# Fitting a minibinder to the helical face of a DUF86 protein

How do you hold on to a surface made of exposed hydrocarbon, interrupted by histidines and bordered by charges? Nonpolar side chains can shield such a patch from water, but their shapes have to fit, and any polar group buried along the way needs a partner. That is the problem posed by our target, a bacterial DUF86 domain-containing protein.

Here is the target: MSIRRDSSFLNDILEAARKIEAIVATTSEQSFLNDGILQAAVLHHLTVIGEAINRLSPSVRDGHPEVPWHQIVSVRNRIVHAYFDLDWQILWVAAADEVPVLRRQISGILETDFPE

And here is our starting point, a 73-residue minibinder: SKEEIIEMLEEALEDLRRMVDDEPSDELISAVVRFHTIILNEFKESEDLNVEDLEKFKEFFLKLYREIRRKSQ

This is the structural model for those sequences.
Amino acid sequence: MSIRRDSSFLNDILEAARKIEAIVATTSEQSFLNDGILQAAVLHHLTVIGEAINRLSPSVRDGHPEVPWHQIVSVRNRIVHAYFDLDWQILWVAAADEVPVLRRQISGILETDFPE
Amino acid sequence: SKEEIIEMLEEALEDLRRMVDDEPSDELISAVVRFHTIILNEFKESEDLNVEDLEKFKEFFLKLYREIRRKSQ
Repeated sequence: MSIRRDSSFLNDILEAARKIEAIVATTSEQSFLNDGILQAAVLHHLTVIGEAINRLSPSVRDGHPEVPWHQIVSVRNRIVHAYFDLDWQILWVAAADEVPVLRRQISGILETDFPE
Repeated sequence: SKEEIIEMLEEALEDLRRMVDDEPSDELISAVVRFHTIILNEFKESEDLNVEDLEKFKEFFLKLYREIRRKSQ
């Protein structure tokens, strides 16, 4: 039961990560820091990622400790509760540099643990 | 009042939702609408609703709302 639900949550993470990568590919750090529409769109997809991680079975997270699960969820919690105090330069680095790594990690989990 | 702020924000979000319906391929505006809907729902369901934070959310969202409306022309 949880195996099929976990693969759905993992695919949600992949899709949201690809959306962030697409946004990053259309802009620059300086443009992102000055564009509230791009900022809000990236925040949405980061929120989707964090929610999906919270719904994963602990066994999936425990089986892949290389992924910074707790750090990612912490970002989502800050977004929902205090986004007007966010450090946009830090969020840009996460979106541009860390999200592509996460996408590849999640794709690998799907191939290994949920080969379909 | 908190109810008046929430109602105004819901009206502005519904206006943006209509724009998304007219331009369904605009994924950026759709994401903006979904994000702020999530935040507004958190305020509506919170028993510890902080009116100061709701005012900050209102100011932040309305600035963005006006920019979206301006650019849509």

The binder's second helix lies across the target's Ile37, Ala40, Ala41, His44 and Val80, while its third runs from Phe84 and Tyr83 to Gly36 and Ile37. Every structure and every effect on binding you will see is computed, and none is measured. In each trial, a script makes mutations in the best design so far, which we call the parent. Mutated positions always belong to the binder.

## 1. Lys2Ala and Arg34Glu

The predicted effect of Lys2Ala with Arg34Glu on binding is positive. Position 2, in the first helix, has no lasting contact with the target in either form. At position 34, in the second helix, glutamate rests against the target's His44 just as arginine did. A histidine may prefer an acidic neighbour, but the contacts show no new bond, and we cannot separate the two mutations. This variant becomes the parent.

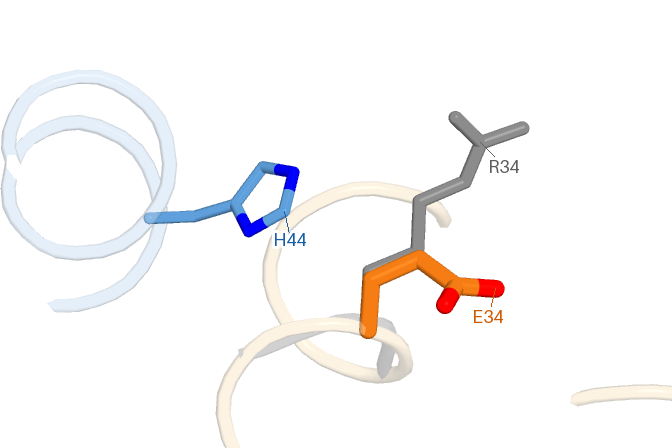
Arg34Glu beside the target's His44, with the old side chain in gray, the new one in orange and target residues in blue. Dashes in these pictures mark polar contacts in a single prediction; the text follows the consensus of the predictions, so the two can differ.

## 2. Arg18Gly and Leu64Val

With Arg18Gly and Leu64Val, the binder is predicted to perform like the parent. Position 18 lies away from the interface. In the third helix, the shorter Val64 still reaches the target's Gly36 and Ile37, and the binder's Phe35 picks up the target's Ala40. Valine seems sufficient to cover this spot, but we keep the parent.

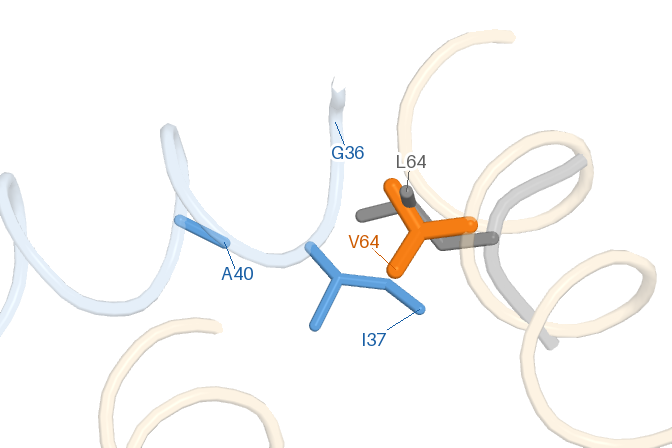
Leu64Val with the target's Gly36, Ile37 and Ala40.

## 3. Val32Ala and Leu64Val

For Val32Ala with Leu64Val, the model expects binding to rise. Ala32 keeps valine's contact with the target's Ile37, Val64 now touches only Gly36, and the binder's Phe35 again reaches Ala40. Why would removing carbon help? Perhaps smaller side chains let the helices settle closer. The previous trial points toward Val32Ala as the useful change, although Arg18Gly could have masked a benefit of Val64 there. We carry both mutations forward.

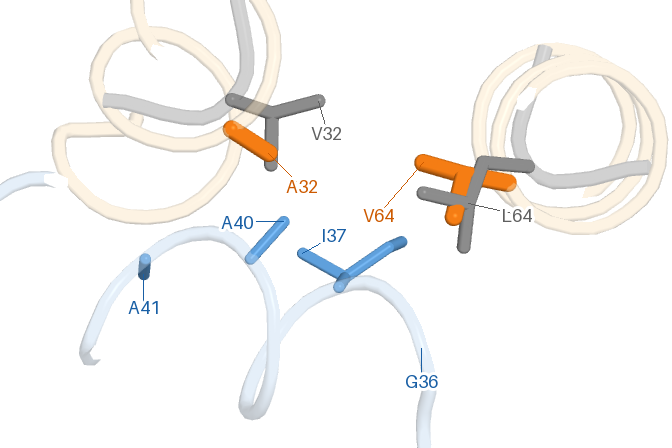
Val32Ala and Leu64Val with the target's Gly36, Ile37, Ala40 and Ala41.

## 4. Phe57Gln

Probably, Phe57Gln leaves the binder holding the target about as tightly, by the model's estimate. Glutamine takes over the ring's contact with the target's Tyr83. Elsewhere, the binder's Glu42 gains a salt bridge to the target's Arg76, while its Glu67 approaches the like-charged Asp35. An aromatic ring appears dispensable at this third-helix position. The parent stays.

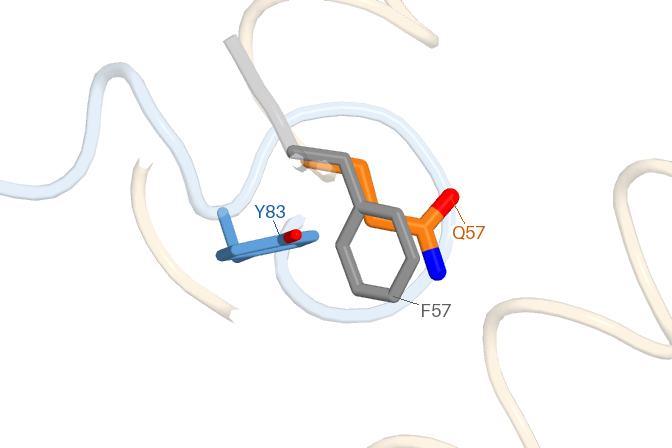
Phe57Gln next to the target's Tyr83.

## 5. Ala32Phe, His36Phe and Lys56Ile

The predicted effect of Ala32Phe, His36Phe and Lys56Ile is strongly negative. The model can no longer place the binder reliably, so we have only the old contacts to go on. Ala32 sat against the target's Ile37, His36 grazed Ala40, and Lys56 lay on Phe84. A ring in the space of an alanine could well force the helices apart, but any of these changes may contribute. We discard them.

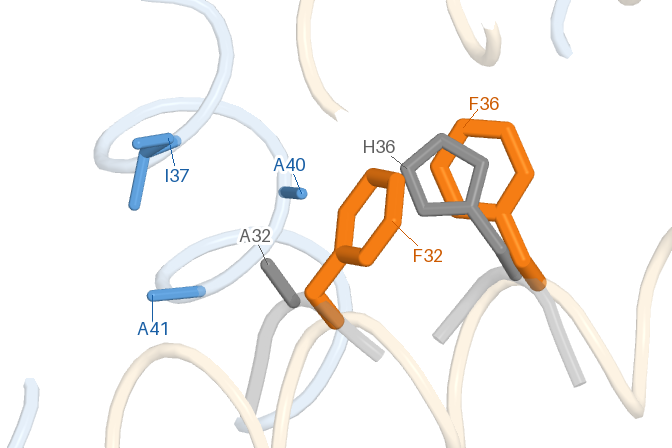
Ala32Phe and His36Phe near the target's Ile37, Ala40 and Ala41.

## 6. Leu28Tyr

Assessed by the model, Leu28Tyr performs like the parent. Near the start of the second helix, tyrosine preserves leucine's contacts with the target's Ile23 and Leu38 and adds a hydrogen bond to Thr26. So there is room for a ring here. The new bond may simply replace one with water, which would explain the lack of gain. We keep leucine.

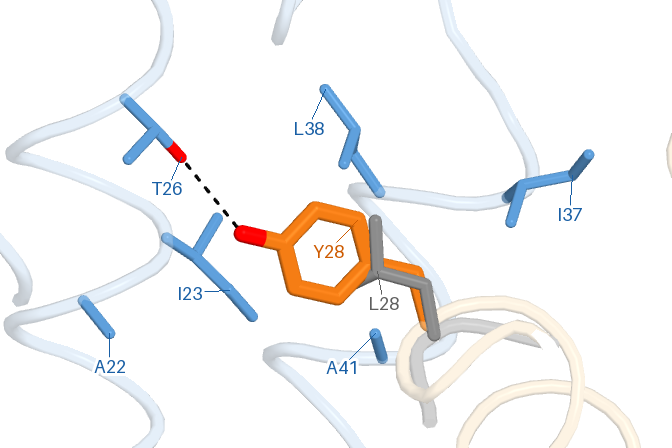
Leu28Tyr among the target's Ile23, Thr26 and Leu38.

## 7. Ala31Leu and Lys56Leu

For Ala31Leu with Lys56Leu, the model expects binding to fall. Ala31, in the second helix, faces the target's Ala41 and His44, and leucine extends that reach to His45. Leu56 stays on the target's Phe84, but without lysine's charge. Notice that touching more of the target need not help: Leu31 may crowd a close fit, or the lysine may be missed. Neither mutation is kept.

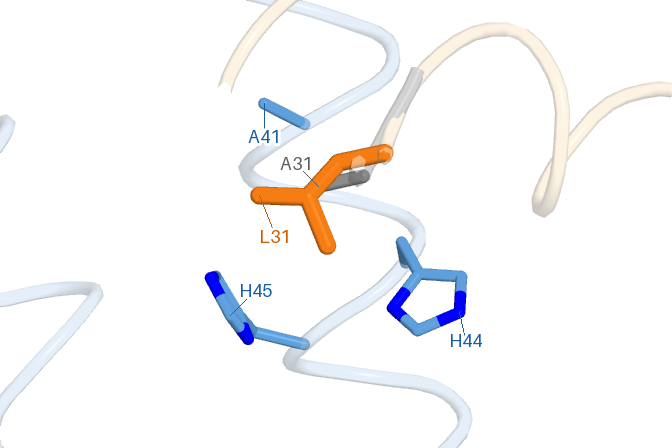
Ala31Leu facing the target's Ala41, His44 and His45.

## 8. Asp53Ser and Val64Leu

Asp53Ser with Val64Leu probably leaves the binder holding less tightly, according to the prediction. Ser53 touches the target's Phe84 as aspartate did. Leu64 trades Gly36 for Ile37, and the binder's Phe35 loses the target's Tyr83, although Phe57 gains a backbone hydrogen bond to it. The longer leucine may shift how the helices sit, but the serine could share the blame. The parent stands.

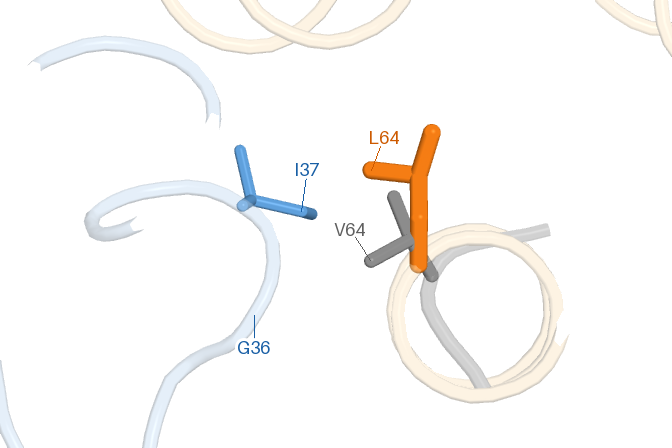
Val64Leu beside the target's Gly36 and Ile37.

## 9. Ala31Lys and Ile39Asp

The computed effect of Ala31Lys with Ile39Asp on binding is strongly negative. Lys31 stretches beyond the target's Ala41 and His44 to His45. Further along the same helix, Asp39 keeps isoleucine's contact with Tyr83 but loses Val80. The whole binder shifts, and its Leu28 leaves the target's Leu38. Both mutations bring charge to formerly nonpolar contacts, where shedding water is presumably costly. We drop both.

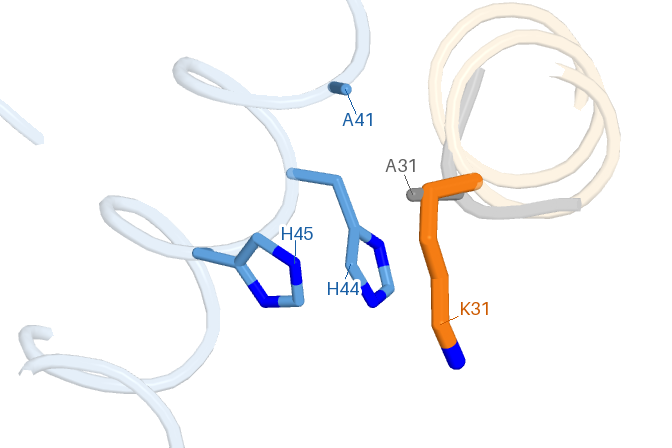
Ala31Lys against the target's Ala41, His44 and His45.

## 10. Glu34Thr and Ile39Phe

With Glu34Thr and Ile39Phe, the binder is predicted to underperform the parent by a wide margin. No dependable bound arrangement emerges. In the parent, Glu34 meets the target's His44, and Ile39 fits against Val80 and Tyr83. A rigid phenyl ring may be too bulky there, and the branched threonine is less comfortable in a helix than glutamate. Neither goes forward.

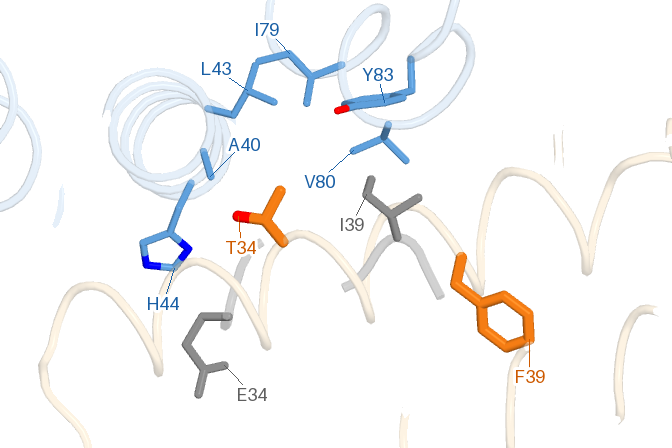
Glu34Thr and Ile39Phe near the target's His44, Val80 and Tyr83.

## 11. Phe35Ile and Phe57Leu

For Phe35Ile with Phe57Leu, the model expects binding to fall. Phe35 sits at the centre of the interface, spanning the target's Ala40, Leu43, His44, Ile79 and Tyr83. Isoleucine fails to reach Tyr83, and the binder's Ala32 and Ile39 lose Ile37 and Val80, respectively. Leu57 still touches Tyr83. Since position 57 tolerated glutamine, the missing ring at 35 is the likelier cause. We keep the parent.

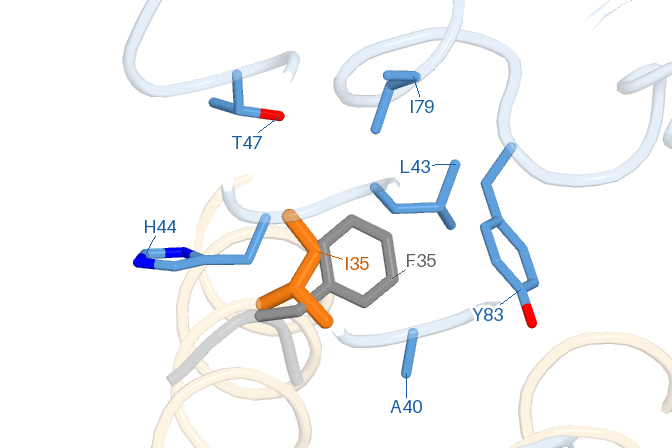
Phe35Ile among the target's Ala40, Leu43, His44, Ile79 and Tyr83.

## 12. Ala32Val and Lys56Leu

In the model, Ala32Val with Lys56Leu probably loosens the binder's grip. Val32 touches the target's Ala40 as well as Ile37, and Leu56 takes lysine's place on Phe84. This fits a preference for a small residue at 32. But Lys56Leu also featured in the setback of trial 7, so it could account for both results. The parent is unchanged.

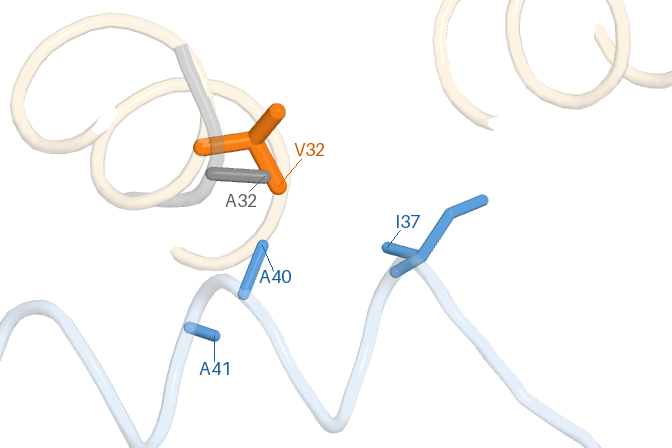
Ala32Val with the target's Ile37, Ala40 and Ala41.

## 13. Glu27Gln, Phe35Val and Val64Trp

The predicted effect of Glu27Gln, Phe35Val and Val64Trp is negative. Uncharged Gln27 gives up the salt bridge to the target's Lys19 and only brushes it. Val35 falls short of Ile79 and Tyr83, while the bulky Trp64 covers Ile37 as well as Gly36. The binder's Glu42 finds a hydrogen bond to the target's His81, apparently not enough to compensate. We cannot apportion the loss, and we keep none of these mutations.

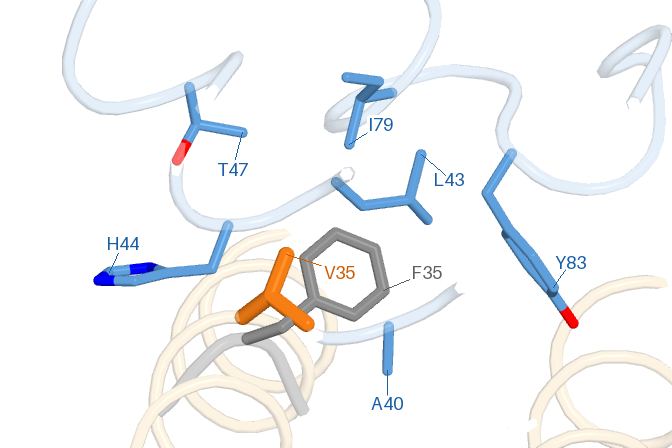
Phe35Val with the target's Ala40, Leu43, His44, Ile79 and Tyr83.

## 14. Glu34Ser

Assessed alone, Glu34Ser is predicted to match the parent. Serine still contacts the target's His44, so a negative charge seems unnecessary here. If position 34 helped in trial 1, removing arginine may have been what mattered. This tolerance also makes Ile39Phe the stronger suspect in trial 10, though serine is not threonine. We stay with glutamate.

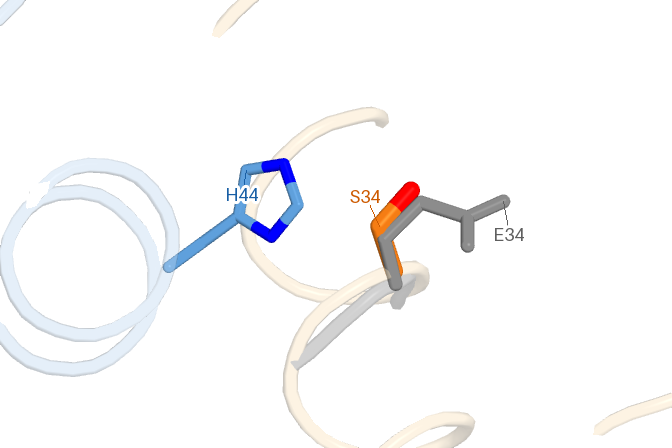
Glu34Ser beside the target's His44.

## 15. Asp22Lys

For Asp22Lys, the model expects binding to rise. Neither side chain at this first-helix position has a lasting contact with the target. Elsewhere, the binder's Glu67 gains hydrogen bonds to the backbone of the target's Gly36 and Ile37, despite coming close to Asp35, and Ile39 loses Tyr83. Those bonds may help, but the contacts do not tell us how a distant charge reversal produces them. This is our new parent.

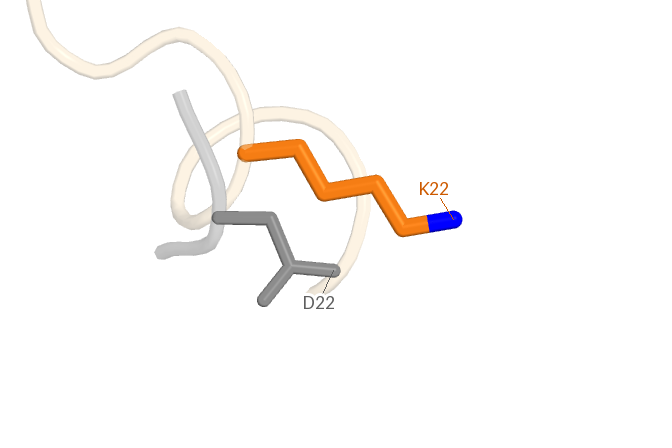
Asp22Lys, with no target residue near enough to be drawn.

## 16. Ala31Phe, Lys56Ile and Phe60Val

Probably, Ala31Phe, Lys56Ile and Phe60Val leave the binder holding far less tightly, as modelled. The prediction yields no trustworthy placement. In the parent, Ala31 fits against the target's Ala41 and His44, Lys56 lies on Phe84, and Phe60 spans Ala40, Tyr83 and Trp88. We may be overfilling one space while emptying another, and replacing the lysine again adds doubt. All are discarded.

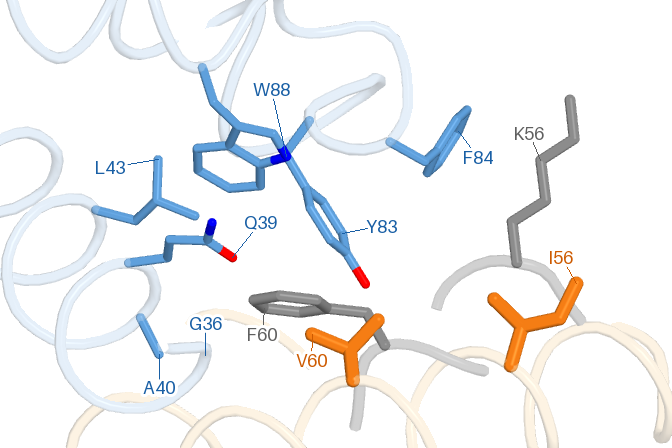
Phe60Val and Lys56Ile, laid onto the parent's pose, near the target's Ala40, Tyr83, Phe84 and Trp88.

## 17. Ile39Gln, Glu42Ile and Asp53Ala

The predicted effect of Ile39Gln, Glu42Ile and Asp53Ala is positive. Gln39 keeps isoleucine's contact with the target's Val80 and adds a hydrogen bond to its backbone. Unlike the aspartate or phenylalanine tried here, glutamine offers a flexible, neutral donor. Ile42 replaces a charged neighbour of Val80 with hydrocarbon, while Ala53 leaves Phe84 and just grazes His81. The chemistry around Val80 looks better matched, though no single mutation can claim the gain. All are kept.

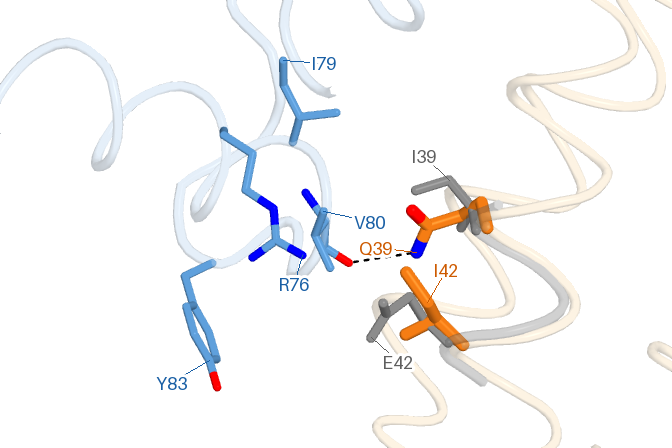
Ile39Gln and Glu42Ile with the target's Arg76, Ile79, Val80 and Tyr83.

## What this target wants

That last variant is the best overall, with a confidently modelled interface and far better predicted binding than the start. It carries Lys2Ala, Asp22Lys, Val32Ala, Arg34Glu, Ile39Gln, Glu42Ile, Asp53Ala and Leu64Val.

Here is its sequence: SAEEIIEMLEEALEDLRRMVDKEPSDELISAAVEFHTIQLNIFKESEDLNVEALEKFKEFFLKVYREIRRKSQ

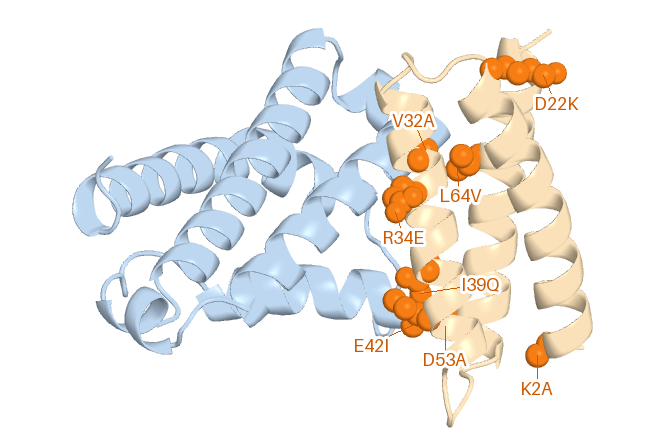
The final complex, with the target in pale blue, the binder in pale orange and side chains that differ from the start as orange spheres.

The predictions favor large rings at the centre with small residues beside them. The binder's Phe35 covers the target's Leu43, His44 and Ile79, and its Phe60 covers Gln39, Ala40, Leu43 and Trp88. Alanines at 31 and 32 and valine at 64 suit the close approach to the target's helix from Gly36 to His44.

Around that core, they favor leucine or tyrosine at 28 against the target's Ile23 and Leu38, and a neutral hydrogen-bond donor at 39 with a nonpolar residue at 42 against Val80. The best design also keeps Glu27 paired with the target's Lys19, Glu67 bonded to the backbone of Gly36 and Ile37, and the distant Lys22. Positions 34 and 57 appear more forgiving.

The predictions disfavor variants that shrink the central rings, enlarge positions 31, 32 or 64, put aspartate or phenylalanine at 39, or make Lys56 nonpolar. Those changes all came with other mutations, so treat each warning as an inference. Across these models, a side chain that fits its space seems to matter more than one that simply reaches further.